# Nanobody substitutions against a DUF5082 domain-containing protein from Enterococcus

Target: MGTVEKQRKLQDLEEQFYQNKRQIHRQQEEIDHQLVNFRKETGQLVQKIMYLTKNDHWDSRQFYHQMEAIDRNLIHTAQNYARQLEEKEQELTRSYRKETERINETNY

Starting nanobody, numbered sequentially along the chain: QVQLVESGGGLVQAEGSLRLSCLVSGDISNVYWMGWYRQAPGKQREFVARIDSYGSTLYADSVRGRFTISKDNSKKTLYLQMGSLQPEDTAVYYCRLLASGIYWGQGTQVTVSS

All structures and binding outcomes here are computed, not measured.

## Y32I and S53D

Q: If I introduce Y32I and S53D, does predicted binding go down?

A: No, it goes up, and this variant becomes the incumbent. In CDR1, Ile32 gives up tyrosine's hydrogen bonds but packs against target Leu35, Val36 and Arg39. In CDR2, Ser53 only grazed target Ile75, whereas Asp53 forms a salt bridge with Arg39. Either substitution could be responsible.

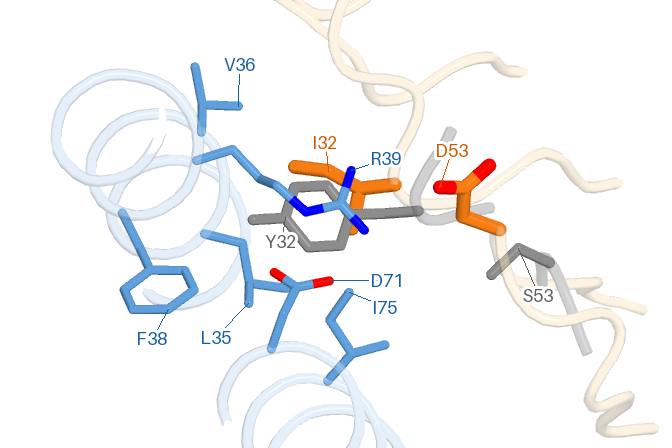
Y32I and S53D near target Leu35, Val36 and Arg39, with old side chains gray, new ones orange and target residues blue. These views use one predicted model apiece and draw its polar contacts as dashes; some don't hold up in repeat predictions, and the text doesn't count them.

## I32L and Y54H

Q: Will I32L with Y54H let the binder engage the target more strongly?

A: No, far less strongly in the model, which finds no reliable pose. The pair alters both Ile32's packing and Tyr54, which hydrogen-bonds to target Asp71 and the Glu68 backbone.

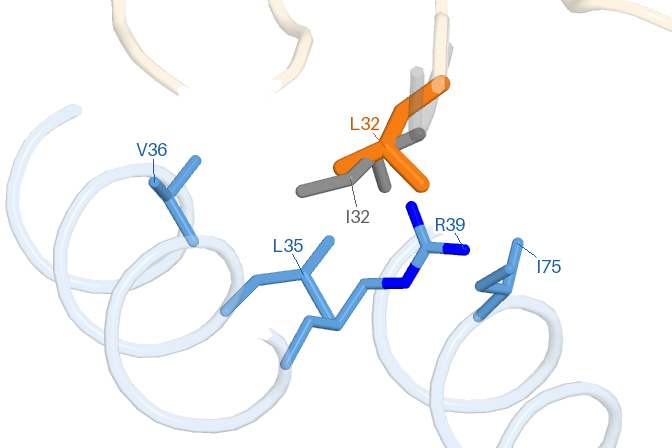
I32L beside target Leu35, Val36 and Arg39.

## L58S and R96K

Q: Is the L58S/R96K variant affinity-enhancing, affinity-reducing or neutral?

A: Affinity-enhancing, by prediction, and both substitutions carry forward. Leu58 touched target Gln79 and Arg83; Ser58 touches only Gln79, perhaps suiting this polar patch better. In CDR3, Lys96 preserves the salt bridge to target Asp32. Binder Asp52 also gains a hydrogen bond to Gln79.

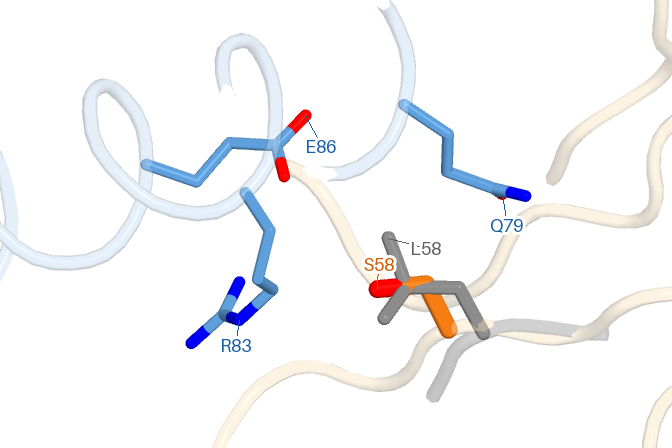
L58S beside target Gln79 and Arg83.

## I32Y and S58K

Q: Does the I32Y/S58K variant bind less or more avidly than the incumbent?

A: Far less avidly, the model predicts, with no convincing placement. Tyrosine adds bulk against target Leu35 and Val36, and lysine may put a positive charge near target Arg83.

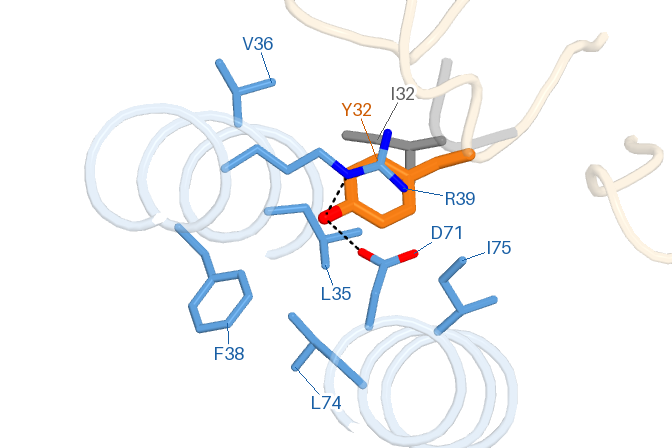
I32Y beside target Leu35, Val36 and Arg39.

## D53G and I102L

Q: If I introduce D53G and I102L, does predicted binding drop?

A: No, it holds about steady, and the incumbent stays. Gly53 loses the salt bridge to target Arg39, while CDR3's Leu102 only brushes target Asp32, where isoleucine packed. That bridge therefore looks dispensable.

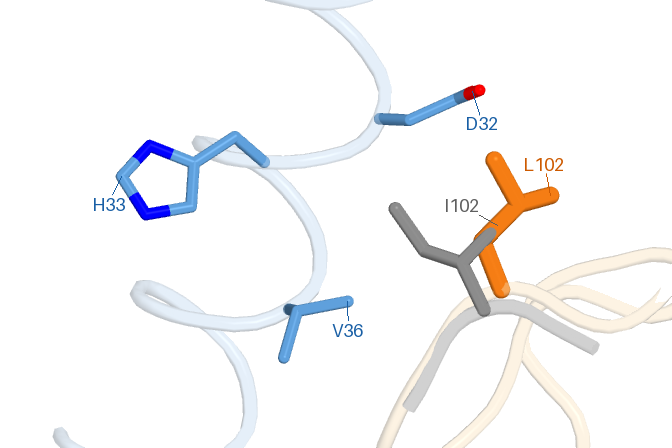
I102L beside target Asp32.

## D52M and A99L

Q: Will D52M with A99L strengthen engagement?

A: No, predicted engagement weakens. Met52 touches target Gln79 but loses aspartate's hydrogen bond there and its contact with Ile75. Leu99, like alanine, scarcely reaches target Val36. Binder Val31 also loses its backbone hydrogen bond to target Arg39.

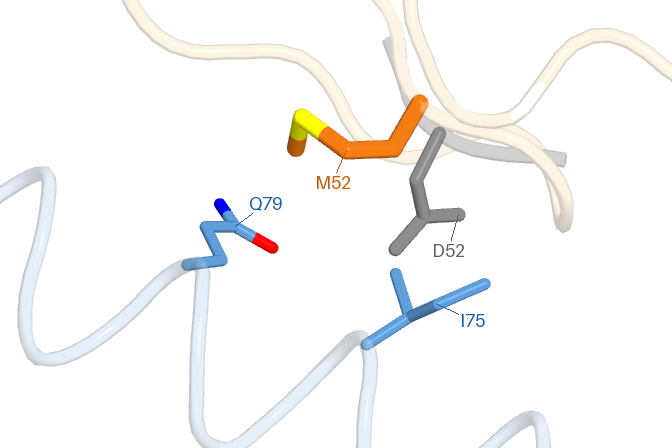
D52M beside target Ile75 and Gln79.

## Y54W and Y59G

Q: How would you classify Y54W/Y59G: affinity-enhancing, affinity-reducing or neutral?

A: Strongly affinity-reducing, as computed. Tyr54 lay against target Glu68, Asp71 and Arg72 and hydrogen-bonded to Asp71; the larger Trp54 retains only Arg72. Binder position 59 makes no steady contact before or after.

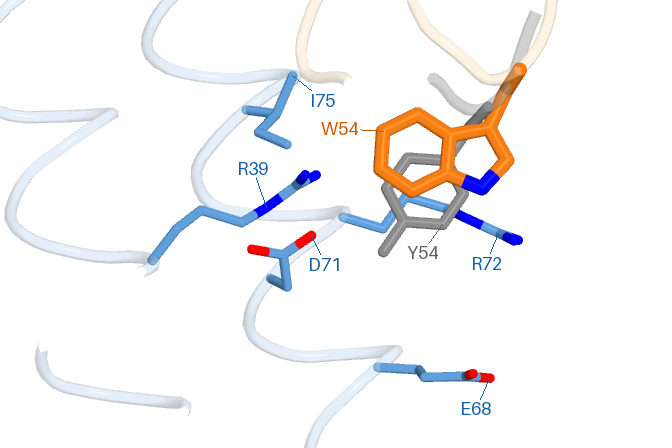
Y54W beside target Glu68, Asp71 and Arg72.

## Y54Q and Y59W

Q: Is Y54Q/Y59W a less or more avid binder than the incumbent?

A: Much less avid, by prediction. Gln54 is polar, yet it misses the hydrogen bond to target Asp71 and touches only Arg72. Trp59 gains a backbone hydrogen bond to target Arg83, but binder Asp53 now sits near the like-charged Asp71.

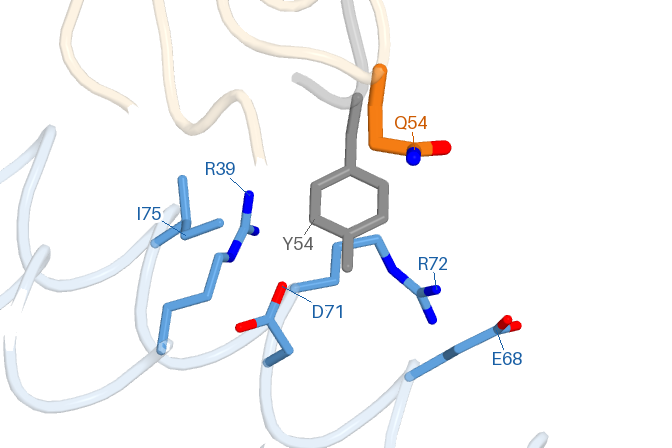
Y54Q beside target Asp71 and Arg72.

## I32Y and D53R

Q: With I32Y and D53R, does predicted binding go down?

A: Yes, sharply. Tyr32 trades target Val36 for Ile75. Arg53 forms a salt bridge with target Asp71 but approaches Arg39, so likely repulsion replaces aspartate's attraction.

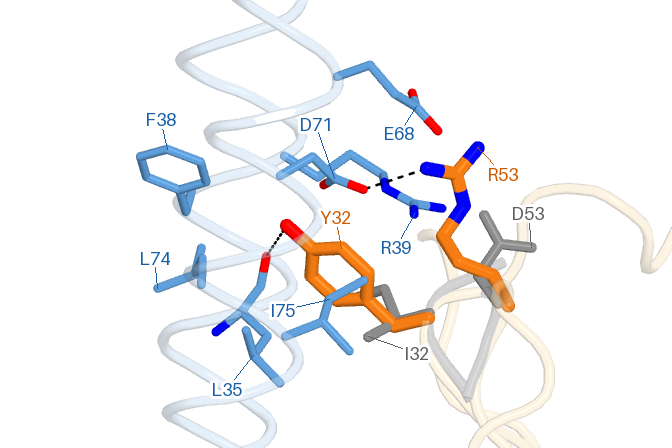
I32Y and D53R among target Leu35, Arg39, Asp71 and Ile75.

## Y54F and S58R

Q: Will Y54F with S58R engage the target more strongly?

A: No, far less strongly in the model. Lacking the hydroxyl, Phe54 cannot hydrogen-bond to target Asp71 and keeps only Arg72. Arg58 leaves target Gln79 for the like-charged Arg83. Both plausibly hurt.

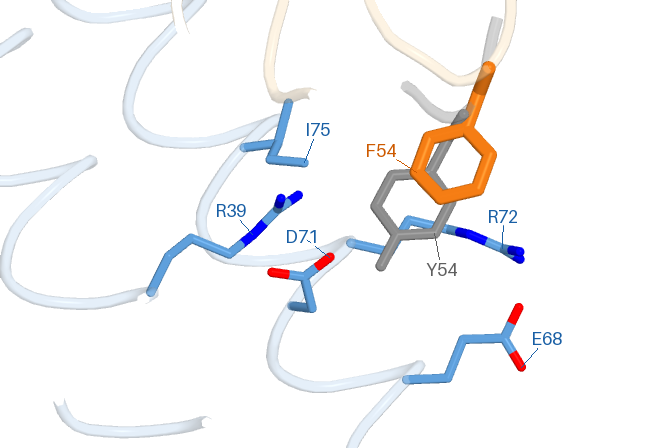
Y54F beside target Asp71 and Arg72.

## V31I and I102Y

Q: Is V31I/I102Y affinity-enhancing, affinity-reducing or neutral?

A: Roughly neutral, as computed, so the incumbent stays. Binder Ile31 keeps the backbone hydrogen bond to target Arg39. Tyr102 adds a hydrogen bond to target Asp32 and reaches Glu29, but binder Trp33 loses target Ile31, Leu35 and Ala78, possibly cancelling the gain.

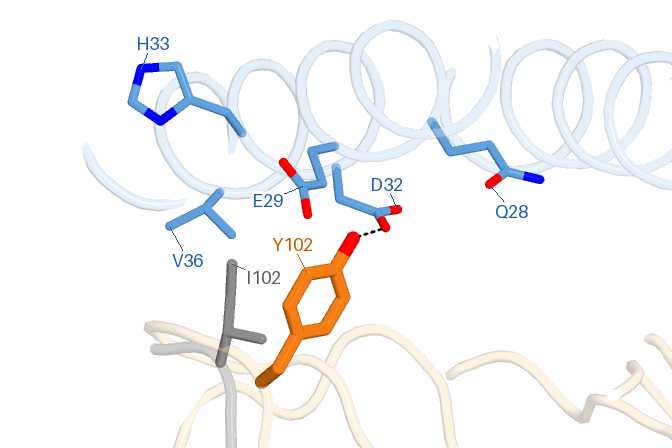
I102Y beside target Glu29 and Asp32.

## R50D and S58G

Q: Does R50D/S58G bind less or more avidly than the incumbent?

A: Far less avidly, by prediction, and no dependable pose emerges. Arg50 formed a salt bridge with target Glu86, which aspartate would be expected to repel. Gly58 removes the side chain that met target Gln79.

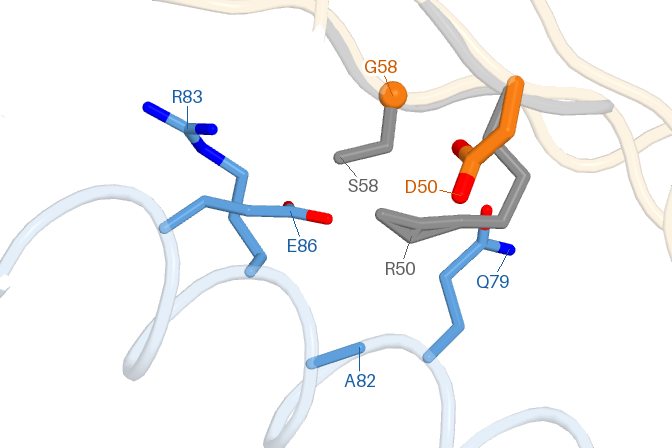
R50D and S58G, laid onto the incumbent's pose, near target Gln79 and Glu86.

## I32T and T57P

Q: If I introduce I32T and T57P, does predicted binding fall?

A: Yes, it drops. The smaller, more polar Thr32 hydrogen-bonds to target Arg39 and touches Ile75 but loses Val36. Pro57 gives up a faint contact with target Gln79. Binder Trp33 again loses hydrophobic packing.

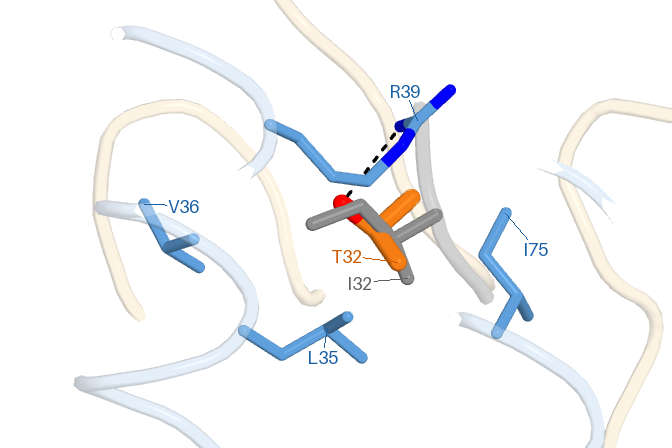
I32T beside target Leu35, Val36 and Arg39.

## Y54F and Y59N

Q: Will Y54F with Y59N make engagement stronger?

A: No, it is predicted to be much weaker. Phe54 packs against target Arg72 and Ile75 but loses Glu68 and Asp71, while Asn59, like tyrosine, makes no lasting contact. A second large drop with phenylalanine suggests that Tyr54's hydroxyl matters.

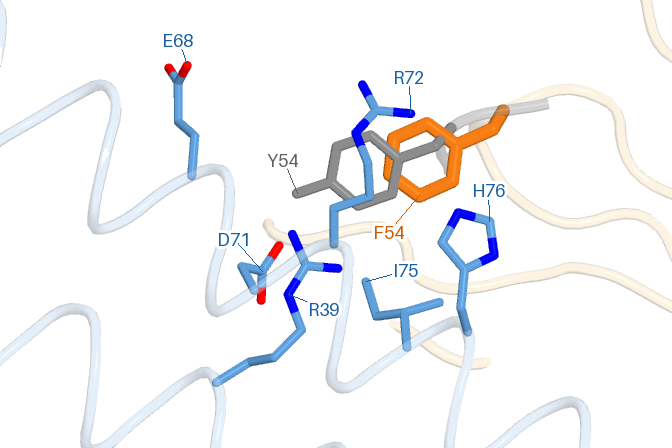
Y54F beside target Asp71, Arg72 and Ile75.

## V31I and I102V

Q: Would you call V31I/I102V affinity-enhancing, affinity-reducing or neutral?

A: Affinity-enhancing in the model, and it becomes the incumbent. Binder Ile31 still bonds through its backbone to target Arg39, and Val102 still packs against target Asp32, so contacts do not explain the gain. Comparison with V31I/I102Y favors valine over tyrosine at position 102.

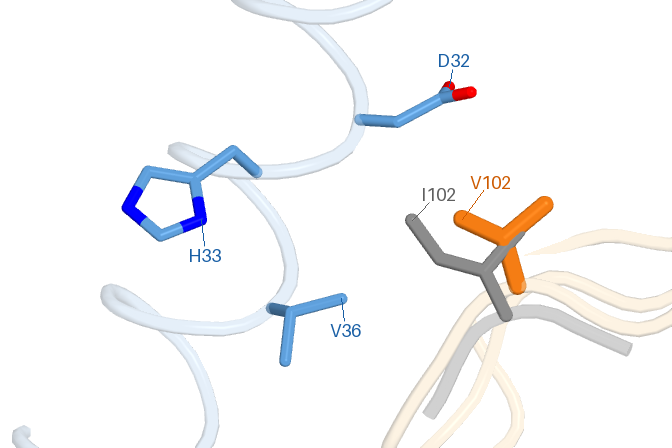
I102V beside target Asp32.

## Y54Q and S56A

Q: Does Y54Q/S56A bind less or more avidly than the incumbent?

A: Much less avidly, as modelled. Gln54 keeps none of tyrosine's contacts, and Ala56 loses serine's light touch on target Gln79. The binder shifts, breaking its Ile31 backbone bond to target Arg39.

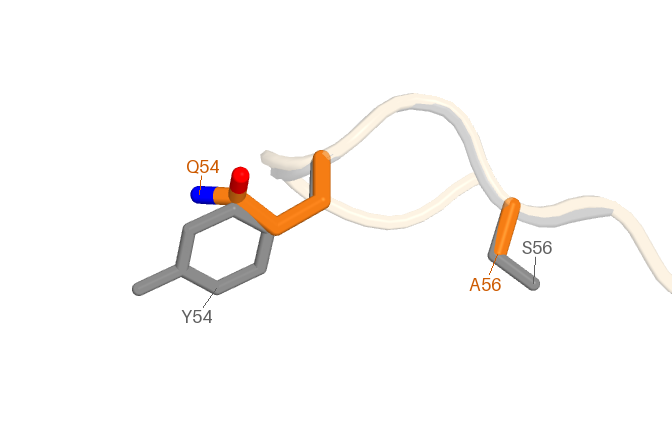
Y54Q and S56A, with the old binder laid onto the new pose and no target residue near enough to draw.

## I32L and S58H

Q: With I32L and S58H, does predicted binding go down?

A: Yes, steeply. Leu32 keeps isoleucine's contacts with target Leu35, Val36, Arg39 and Ile75, and His58 hydrogen-bonds to target Gln79 just as Ser58 does in the incumbent. The contacts leave this loss unexplained.

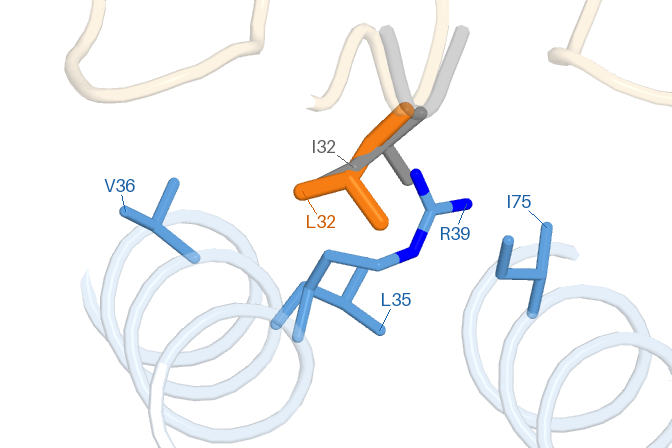
I32L beside target Leu35, Val36 and Ile75.

## I31S and R50K

Q: Will I31S with R50K let the binder engage more strongly?

A: No, far less strongly, by prediction. Ser31 loses the backbone hydrogen bond to target Arg39. Lys50 keeps its charge and still touches target Gln79, but the salt bridge to Glu86 disappears, perhaps because lysine is shorter.

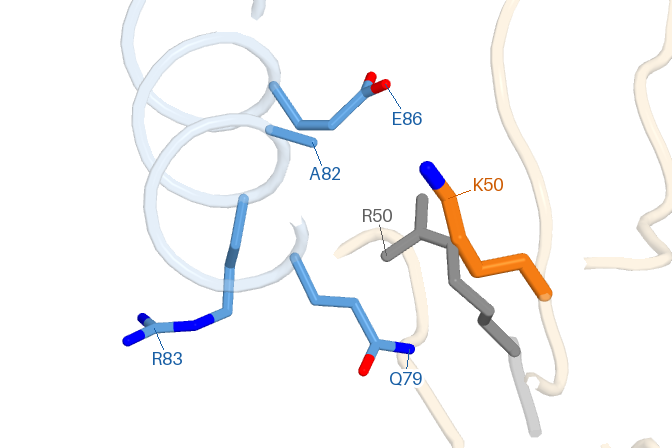
R50K beside target Gln79 and Glu86.

## What the predictions favor

The best design carries V31I, Y32I, S53D, L58S, R96K and I102V. It has a confidently modelled interface and is predicted to bind far better than the starting nanobody.

Final sequence: QVQLVESGGGLVQAEGSLRLSCLVSGDISNIIWMGWYRQAPGKQREFVARIDDYGSTSYADSVRGRFTISKDNSKKTLYLQMGSLQPEDTAVYYCKLLASGVYWGQGTQVTVSS

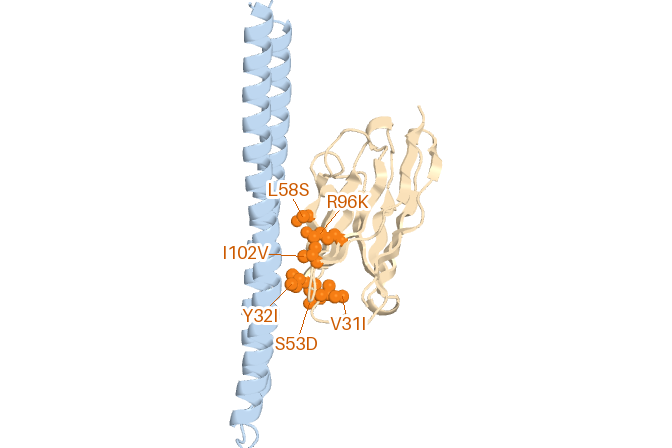
The final complex, with the target pale blue, the binder pale orange and side chains that differ from the start as orange spheres.

Because substitutions come in pairs, most individual preferences are inferences. On this helical surface, the predictions favor hydrophobic packing around target Leu35, Val36 and Ile75, supplied by binder Ile32 with help from Trp33 and Leu98. Binder Ile31 adds a backbone hydrogen bond to target Arg39.

Around that patch, they favor specific polar partners on the binder: Tyr54 for target Asp71, Arg50 for Glu86, Asp52 and a small Ser58 for Gln79, and Lys96 for Asp32, with a compact Val102 alongside. Binder Asp53 complements target Arg39 but appears optional.

The predictions argue against replacing binder Tyr54 or Arg50, putting positive charge at binder positions 53 or 58, and exchanging Ile32 for leucine, tyrosine or threonine.